Q: The target is a bacterial protein, transcriptional regulator AbiEi antitoxin N-terminal domain-containing protein.

Target sequence: MNFTASSILPENLGLISYEEKNYSVNISAPERAFLECLHLAPEKLDLVECYQVMEALTTLRPKLLQSLLEQCGSIKVTRLFLYMADKAGHDWYKHLDQSKFDIGKGSRTITQGGVYVPEFQIIVPVELVTL

Starting minibinder: DEEKRRRLVAILERAKEFVPDRDAELSEEQARDLSRFLDREAREFLRDGRYTKSDVIQILLSVAASIGRVGDAAAATLRLYRRLSN

The predicted pose of the binder on its target:
Amino acid sequence: MNFTASSILPENLGLISYEEKNYSVNISAPERAFLECLHLAPEKLDLVECYQVMEALTTLRPKLLQSLLEQCGSIKVTRLFLYMADKAGHDWYKHLDQSKFDIGKGSRTITQGGVYVPEFQIIVPVELVTL
Amino acid sequence: DEEKRRRLVAILERAKEFVPDRDAELSEEQARDLSRFLDREAREFLRDGRYTKSDVIQILLSVAASIGRVGDAAAATLRLYRRLSN
């Protein structure tokens, strides 16, 4: 069983391994951890709050993000990540090769009664769009 | 950075004390206790002077994800971010 339990990400990618004398632990790197946040949204985490966390993530590693997103099994998470990263305007975002990501087809309703964002074909809360 | 990794693991181990089982929902009191712990640790990192607000948010996010409580810890992380912003 995977203790960082994400059905959308590879078991071994984006983990920091630490070994002590008789103990070992895997720690989710921030890149992986943020994708796990988006996996829980919107049901368990508010999308505006997720975006505000994204705004703070100024130093994520583009090579690791590339690998995680290329292997991400959730179209929702991938589109939300790209939308939020583009909106935040971080330098690392510019280094991602988006042609390698599976963004699926058609629009995706993330939030009922939201606003359509054409560039990423998602429907999200107006509060997120107006930020 | 081996010192950063040691601190991260130490925080993770202590954070587990606030989470009885990773699959059990936290009570409101347990979630508040976890949040207060994470807030205190974040302040310690900032006091060190070697870490930016972004570094600290990344550390907290990693700990929260590693204990399976990203949802519970996201609010604490956001409140910390807001307090540390102008």

A: Every structure and binding outcome here is predicted rather than measured.

Q: Do V9L, L12T, L61I and A65N damage the interface? On the target, the binder's Val9 touches Tyr18 and Val25, its Leu12 touches Ile27, its Leu61 touches Ala33, Phe34 and Leu57, and its Ala65 touches Ala33.

A: Yes, predicted binding suffers badly. No reliable bound arrangement emerges, so no single mutation can be blamed.

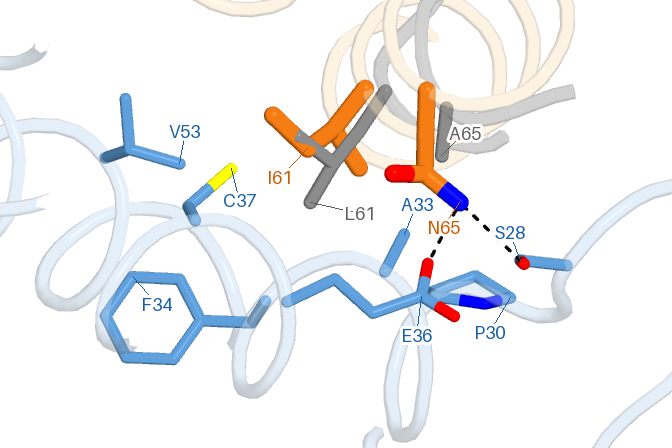
L61I and A65N (old side chains gray, new orange) near target Ala33 and Phe34 (blue). Only one of the repeated predictions is pictured each time, with dashes for its possible hydrogen bonds; only those that persist from model to model count as bonds in the text.

Q: Do R22W, I57V, Q58H and S62V compromise binding? In order, the original residues graze target Phe3, touch Ala56, meet Pro30 while hydrogen-bonding to Thr59, and hydrogen-bond to Ser28's backbone.

A: Yes, severely, in the prediction. The binder finds no convincing placement, perhaps because helix 3 needs those hydrogen bonds.

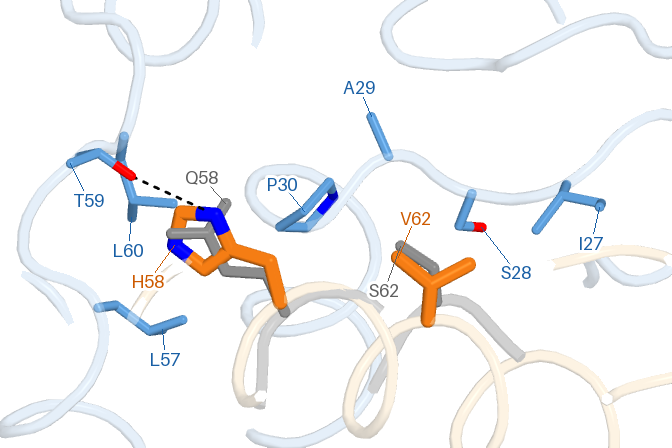
Q58H and S62V near target Ser28, Pro30 and Thr59.

Q: Is R6A with S66D an upgrade? Binder Arg6 brushes target Tyr18; binder Ser66 touches Ile27 and hydrogen-bonds to Ser28's backbone.

A: No, it's a predicted downgrade. Ala6 rests on target Tyr18, but Asp66 only skims Phe3. Aspartate lacks serine's hydrogen-bond donor, which may matter here.

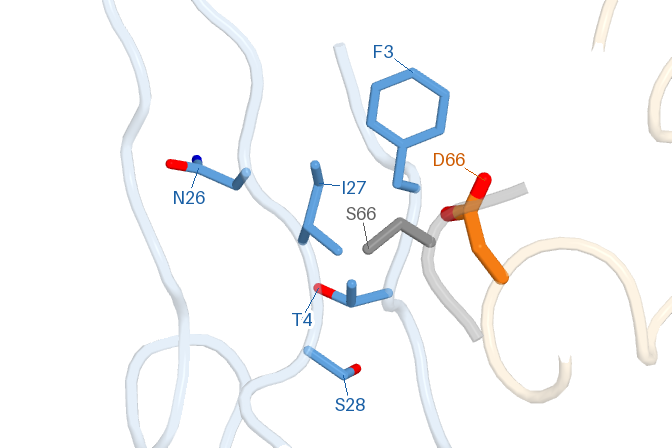
S66D near target Phe3, Ile27 and Ser28.

Q: Would L12R and K16R in helix 1 tighten or loosen the grip? The leucine contacts target Ile27, and the lysine just reaches Val25.

A: Loosen it, as modelled. Arg12 lies against target Val25 and Ile27, Arg16 has no lasting contact, and binder Ser66 loses its hydrogen bond. Charge probably suits this hydrophobic strand poorly.

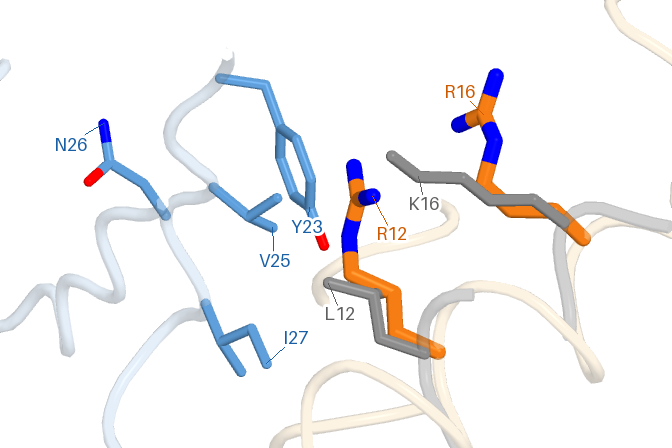
L12R and K16R near target Val25 and Ile27.

Q: Is R22F with Q58Y neutral? The loop arginine grazes target Phe3; the glutamine engages Pro30 and Thr59.

A: No, it's predicted to be very detrimental. No dependable complex forms. Tyrosine, like histidine earlier, may not fit where glutamine hydrogen-bonds.

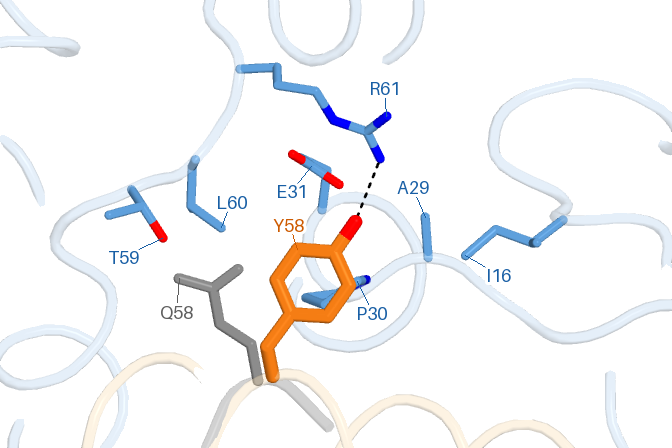
Q58Y near target Pro30 and Thr59.

Q: Do E2Y and V70L harm the interface? The glutamate brushes target Tyr18, and the loop valine sits against Cys37 and Leu40.

A: No, predicted binding benefits, and this becomes the parent sequence. Tyr2 hydrogen-bonds to target Glu20, while Leu70 adds target Glu36, plausibly through its longer reach. Either could explain the gain.

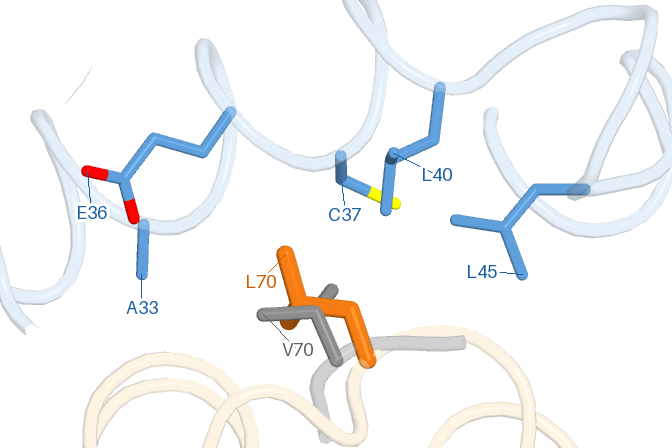
V70L near target Glu36, Cys37 and Leu40.

Q: Do I57L and A65L compromise binding relative to that parent? These helix 3 positions touch target Ala56 and Ala33, respectively.

A: Yes, computed binding falls sharply, with no trustworthy docking. Leucine at 65, like asparagine before, may be too large for so close an approach.

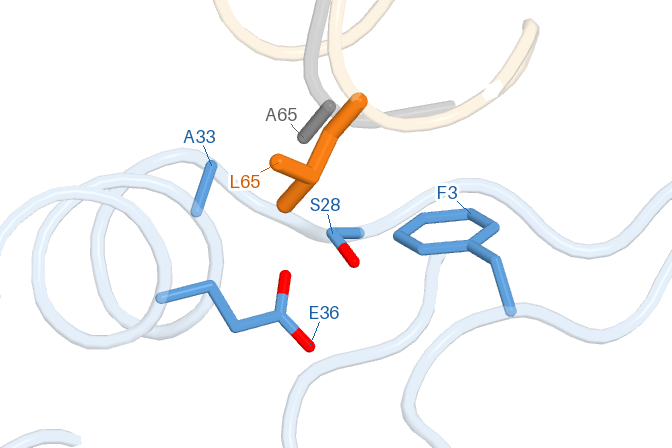
A65L near target Ala33 and Glu36.

Q: Are R5Q, K16F, L70V and R82H an upgrade? Binder Arg5 contacts target Ile16, Tyr18 and Ser17's backbone. The lysine has no stable partner, the leucine covers target Glu36, Cys37 and Leu40, and binder Arg82 skims Gln52.

A: No, a downgrade is expected. Gln5 disengages, Val70 gives up target Glu36, and the other two make only glancing contact. Reduced packing is a plausible cause.

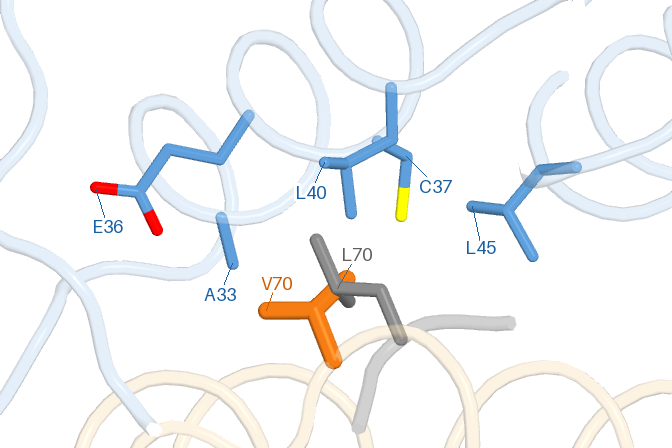
L70V near target Glu36, Cys37 and Leu40.

Q: Would S66Q and L78H tighten or loosen the hold? The serine bonds to target Ser28's backbone; the helix 4 leucine meets Glu49 and Gln52.

A: The prediction is a looser hold. His78 hydrogen-bonds to target Gln52 but leaves Glu49. Gln66 touches target Ile27 and loses the backbone bond, perhaps being too long.

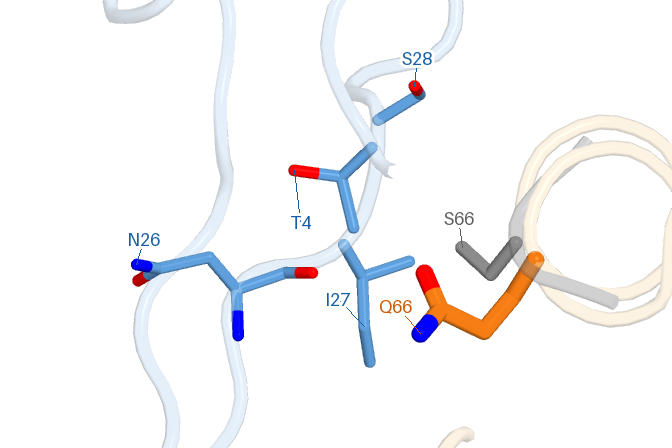
S66Q near target Ile27 and Ser28.

Q: Are R5V and A75F neutral? The arginine touches target Ile16 and Tyr18 and bonds to Ser17's backbone; the helix 4 alanine has no regular contact.

A: No, they're predicted to be beneficial, and both carry forward. Val5 keeps the packing without the hydrogen bond, suggesting that bond is dispensable. Phe75 only grazes target Glu49 in this model.

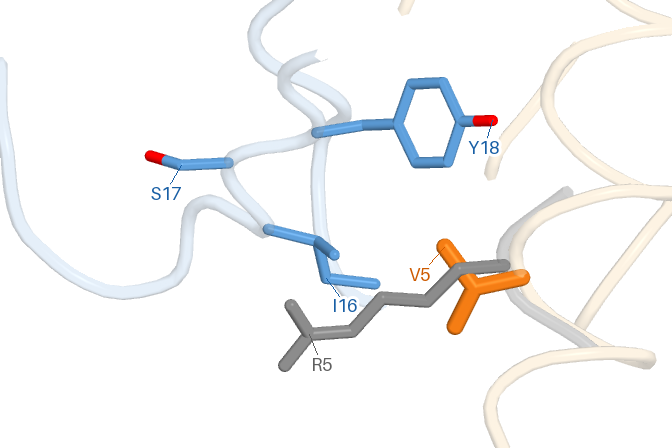
R5V near target Ile16, Ser17 and Tyr18.

Q: Do V9A and R79M damage the interface? The valine contacts target Tyr18 and Tyr23; the helix 4 arginine holds nothing consistently.

A: No, modelled binding improves, giving a new parent sequence. Ala9 retains target Tyr18, and Met79 lies along target Glu49 and Gln52. Methionine may help by covering their side-chain carbons.

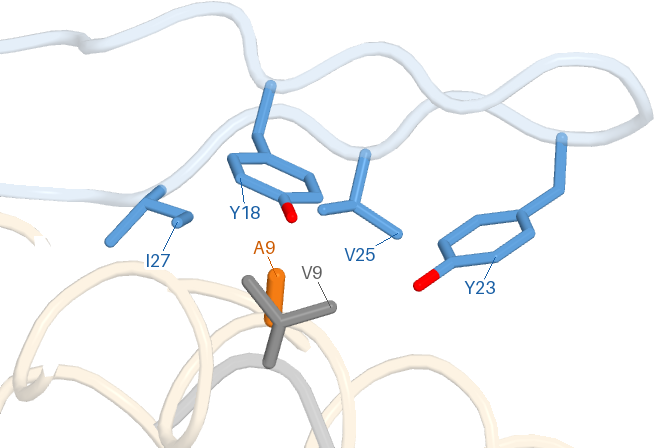
V9A near target Tyr18 and Tyr23.

Q: Do Y51L and M79R compromise binding? The loop tyrosine has no steady partner, while the methionine has those Glu49 and Gln52 contacts.

A: Yes, the predicted loss is large. Leu51 stays unengaged, and Arg79 forms a salt bridge with target Glu49 but leaves Gln52. Packing may outweigh charge pairing here, or Y51L may disturb the binder's fold.

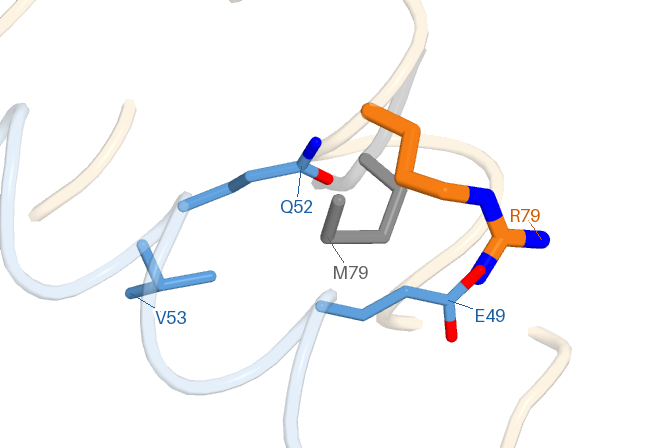
M79R near target Glu49 and Gln52.

Q: Is I57T with L78R an upgrade? The old residues currently touch target Ala56 and Val53, respectively.

A: No, it's a computed downgrade. Thr57 still meets Ala56, but Arg78 has no stable contact and binder Met79 loses target Glu49. Added polarity probably suits this patch poorly.

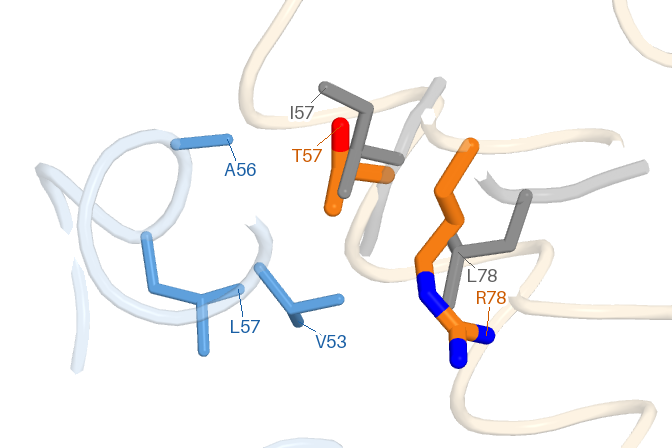
I57T and L78R near target Val53 and Ala56.

Q: Would L12M, D21H, S66T and G68M tighten or loosen the grip? The leucine spans target Val25 and Ile27, the aspartate is unengaged, the serine bonds to Ser28, and the glycine skims Phe3.

A: Loosen it greatly, by prediction. Met12 loses target Val25, although Thr66 keeps the backbone bond and the two loop positions gain nothing. Binder Phe75 and Arg82 also lose packing, hinting at a wider shift.

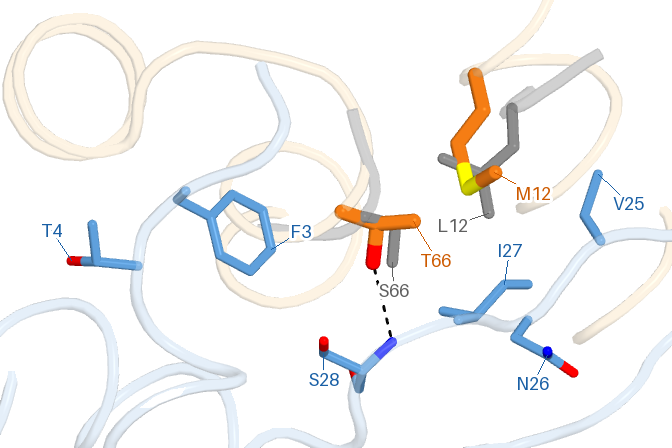
S66T and L12M near target Val25, Ile27 and Ser28.

Q: Are D1S, D48E, G71D and Y81F neutral? The loop glycine brushes target Leu45; the others have no persistent contact in the parent sequence.

A: No, they're expected to help, and all four are kept. Only Asp71 engages, resting against target Lys44. Opposite charges may contribute, but no salt bridge appears and its effect isn't isolated.

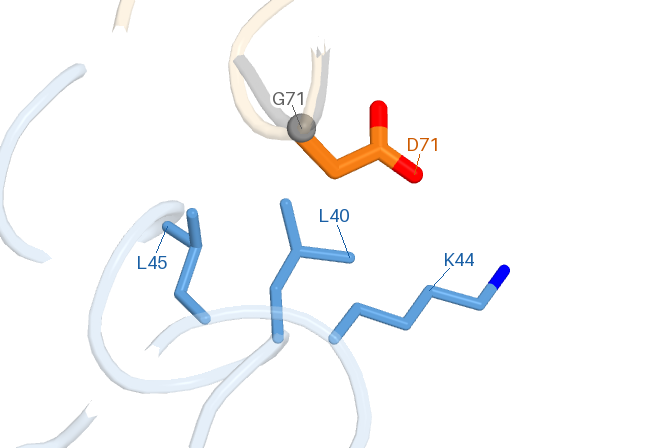
G71D near target Lys44 and Leu45.

Q: Do E13Q and A24E hurt the interface? The helix 1 glutamate leans on target Tyr23; the loop alanine has no regular partner.

A: No, predicted binding roughly holds, and the parent sequence stays. Gln13 keeps that contact, suggesting the charge is unnecessary, and Glu24 remains unengaged.

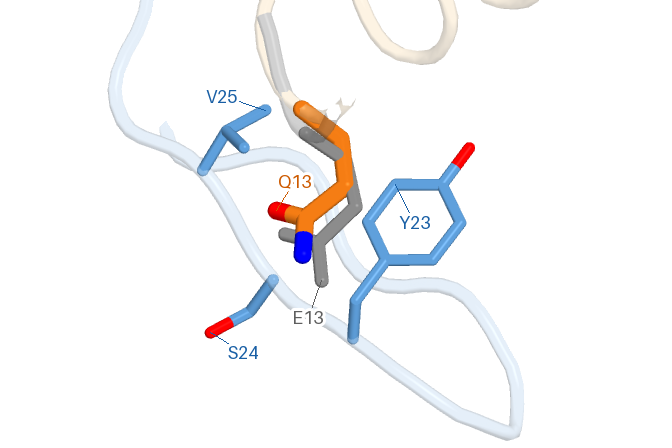
E13Q near target Tyr23.

Q: Do I57V and I67T in helix 3 compromise binding? The first isoleucine contacts target Ala56, and the second just reaches Phe3.

A: Yes, heavily, according to the prediction. Val57 still touches Ala56, and Thr67 loses its faint contact. These small changes don't explain so large a drop.

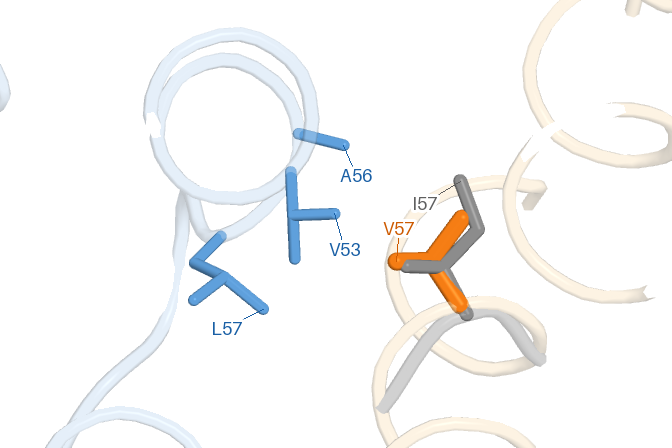
I57V near target Val53 and Ala56.

Q: Is D55Y with L61I an upgrade? The aspartate grazes target Thr59; the leucine nestles among Pro30, Ala33, Phe34 and Leu57.

A: No, it's modelled as a downgrade. Tyr55 makes no lasting contact, and Ile61 trades target Leu57 for Cys37. Isoleucine's branching near the backbone may fit this pocket less well.

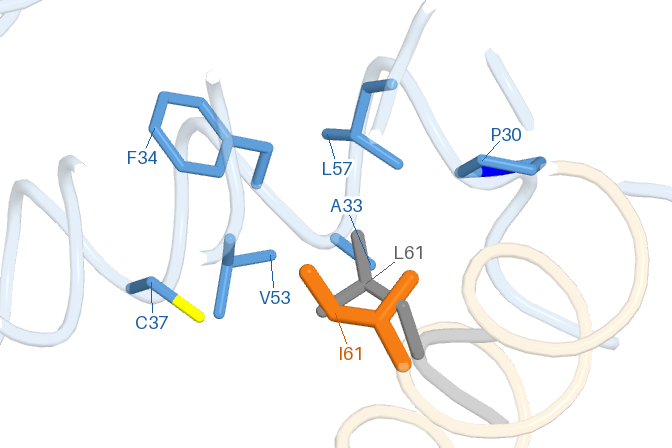
L61I near target Phe34, Cys37 and Leu57.

Q: Which design is best overall?

A: The one carrying D1S, E2Y, R5V, V9A, D48E, V70L, G71D, A75F, R79M and Y81F. It is predicted to bind far better than the start, with a confidently modelled interface.

Final sequence: SYEKVRRLAAILERAKEFVPDRDAELSEEQARDLSRFLDREAREFLREGRYTKSDVIQILLSVAASIGRLDDAAFATLMLFRRLSN

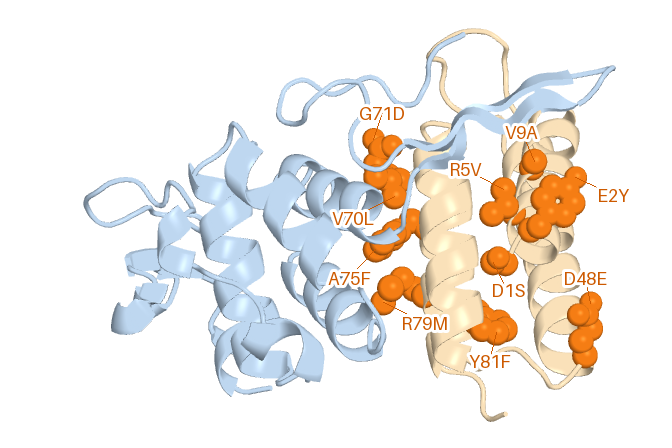
The final complex, with the target pale blue, the binder pale orange and mutated side chains as orange spheres.

Q: What does this target want from a binder?

A: The predictions favor keeping helix 3's contact face, though mutations always come in groups, so single-position preferences are inferred. Binder Ser54 hydrogen-bonds to target Ala56 and Thr58, binder Gln58 to Thr59, and binder Ser62 and Ser66 to Ser28's backbone. Between them, binder Ile57, Leu61 and a small Ala65 supply close nonpolar packing.

On the flanks, they favor modest hydrophobic side chains at binder positions 5, 8, 9 and 12 against target Tyr18, Val25 and Ile27. Binder Leu70, Phe75 and Met79 cover the target surface around Cys37, Leu40, Glu49 and Gln52, with binder Asp71 beside target Lys44.

They disfavor rings at binder position 58, extra bulk at 65, arginine at 12, 78 or 79, and even conservative replacements of Ile57, Leu61 or Ser66.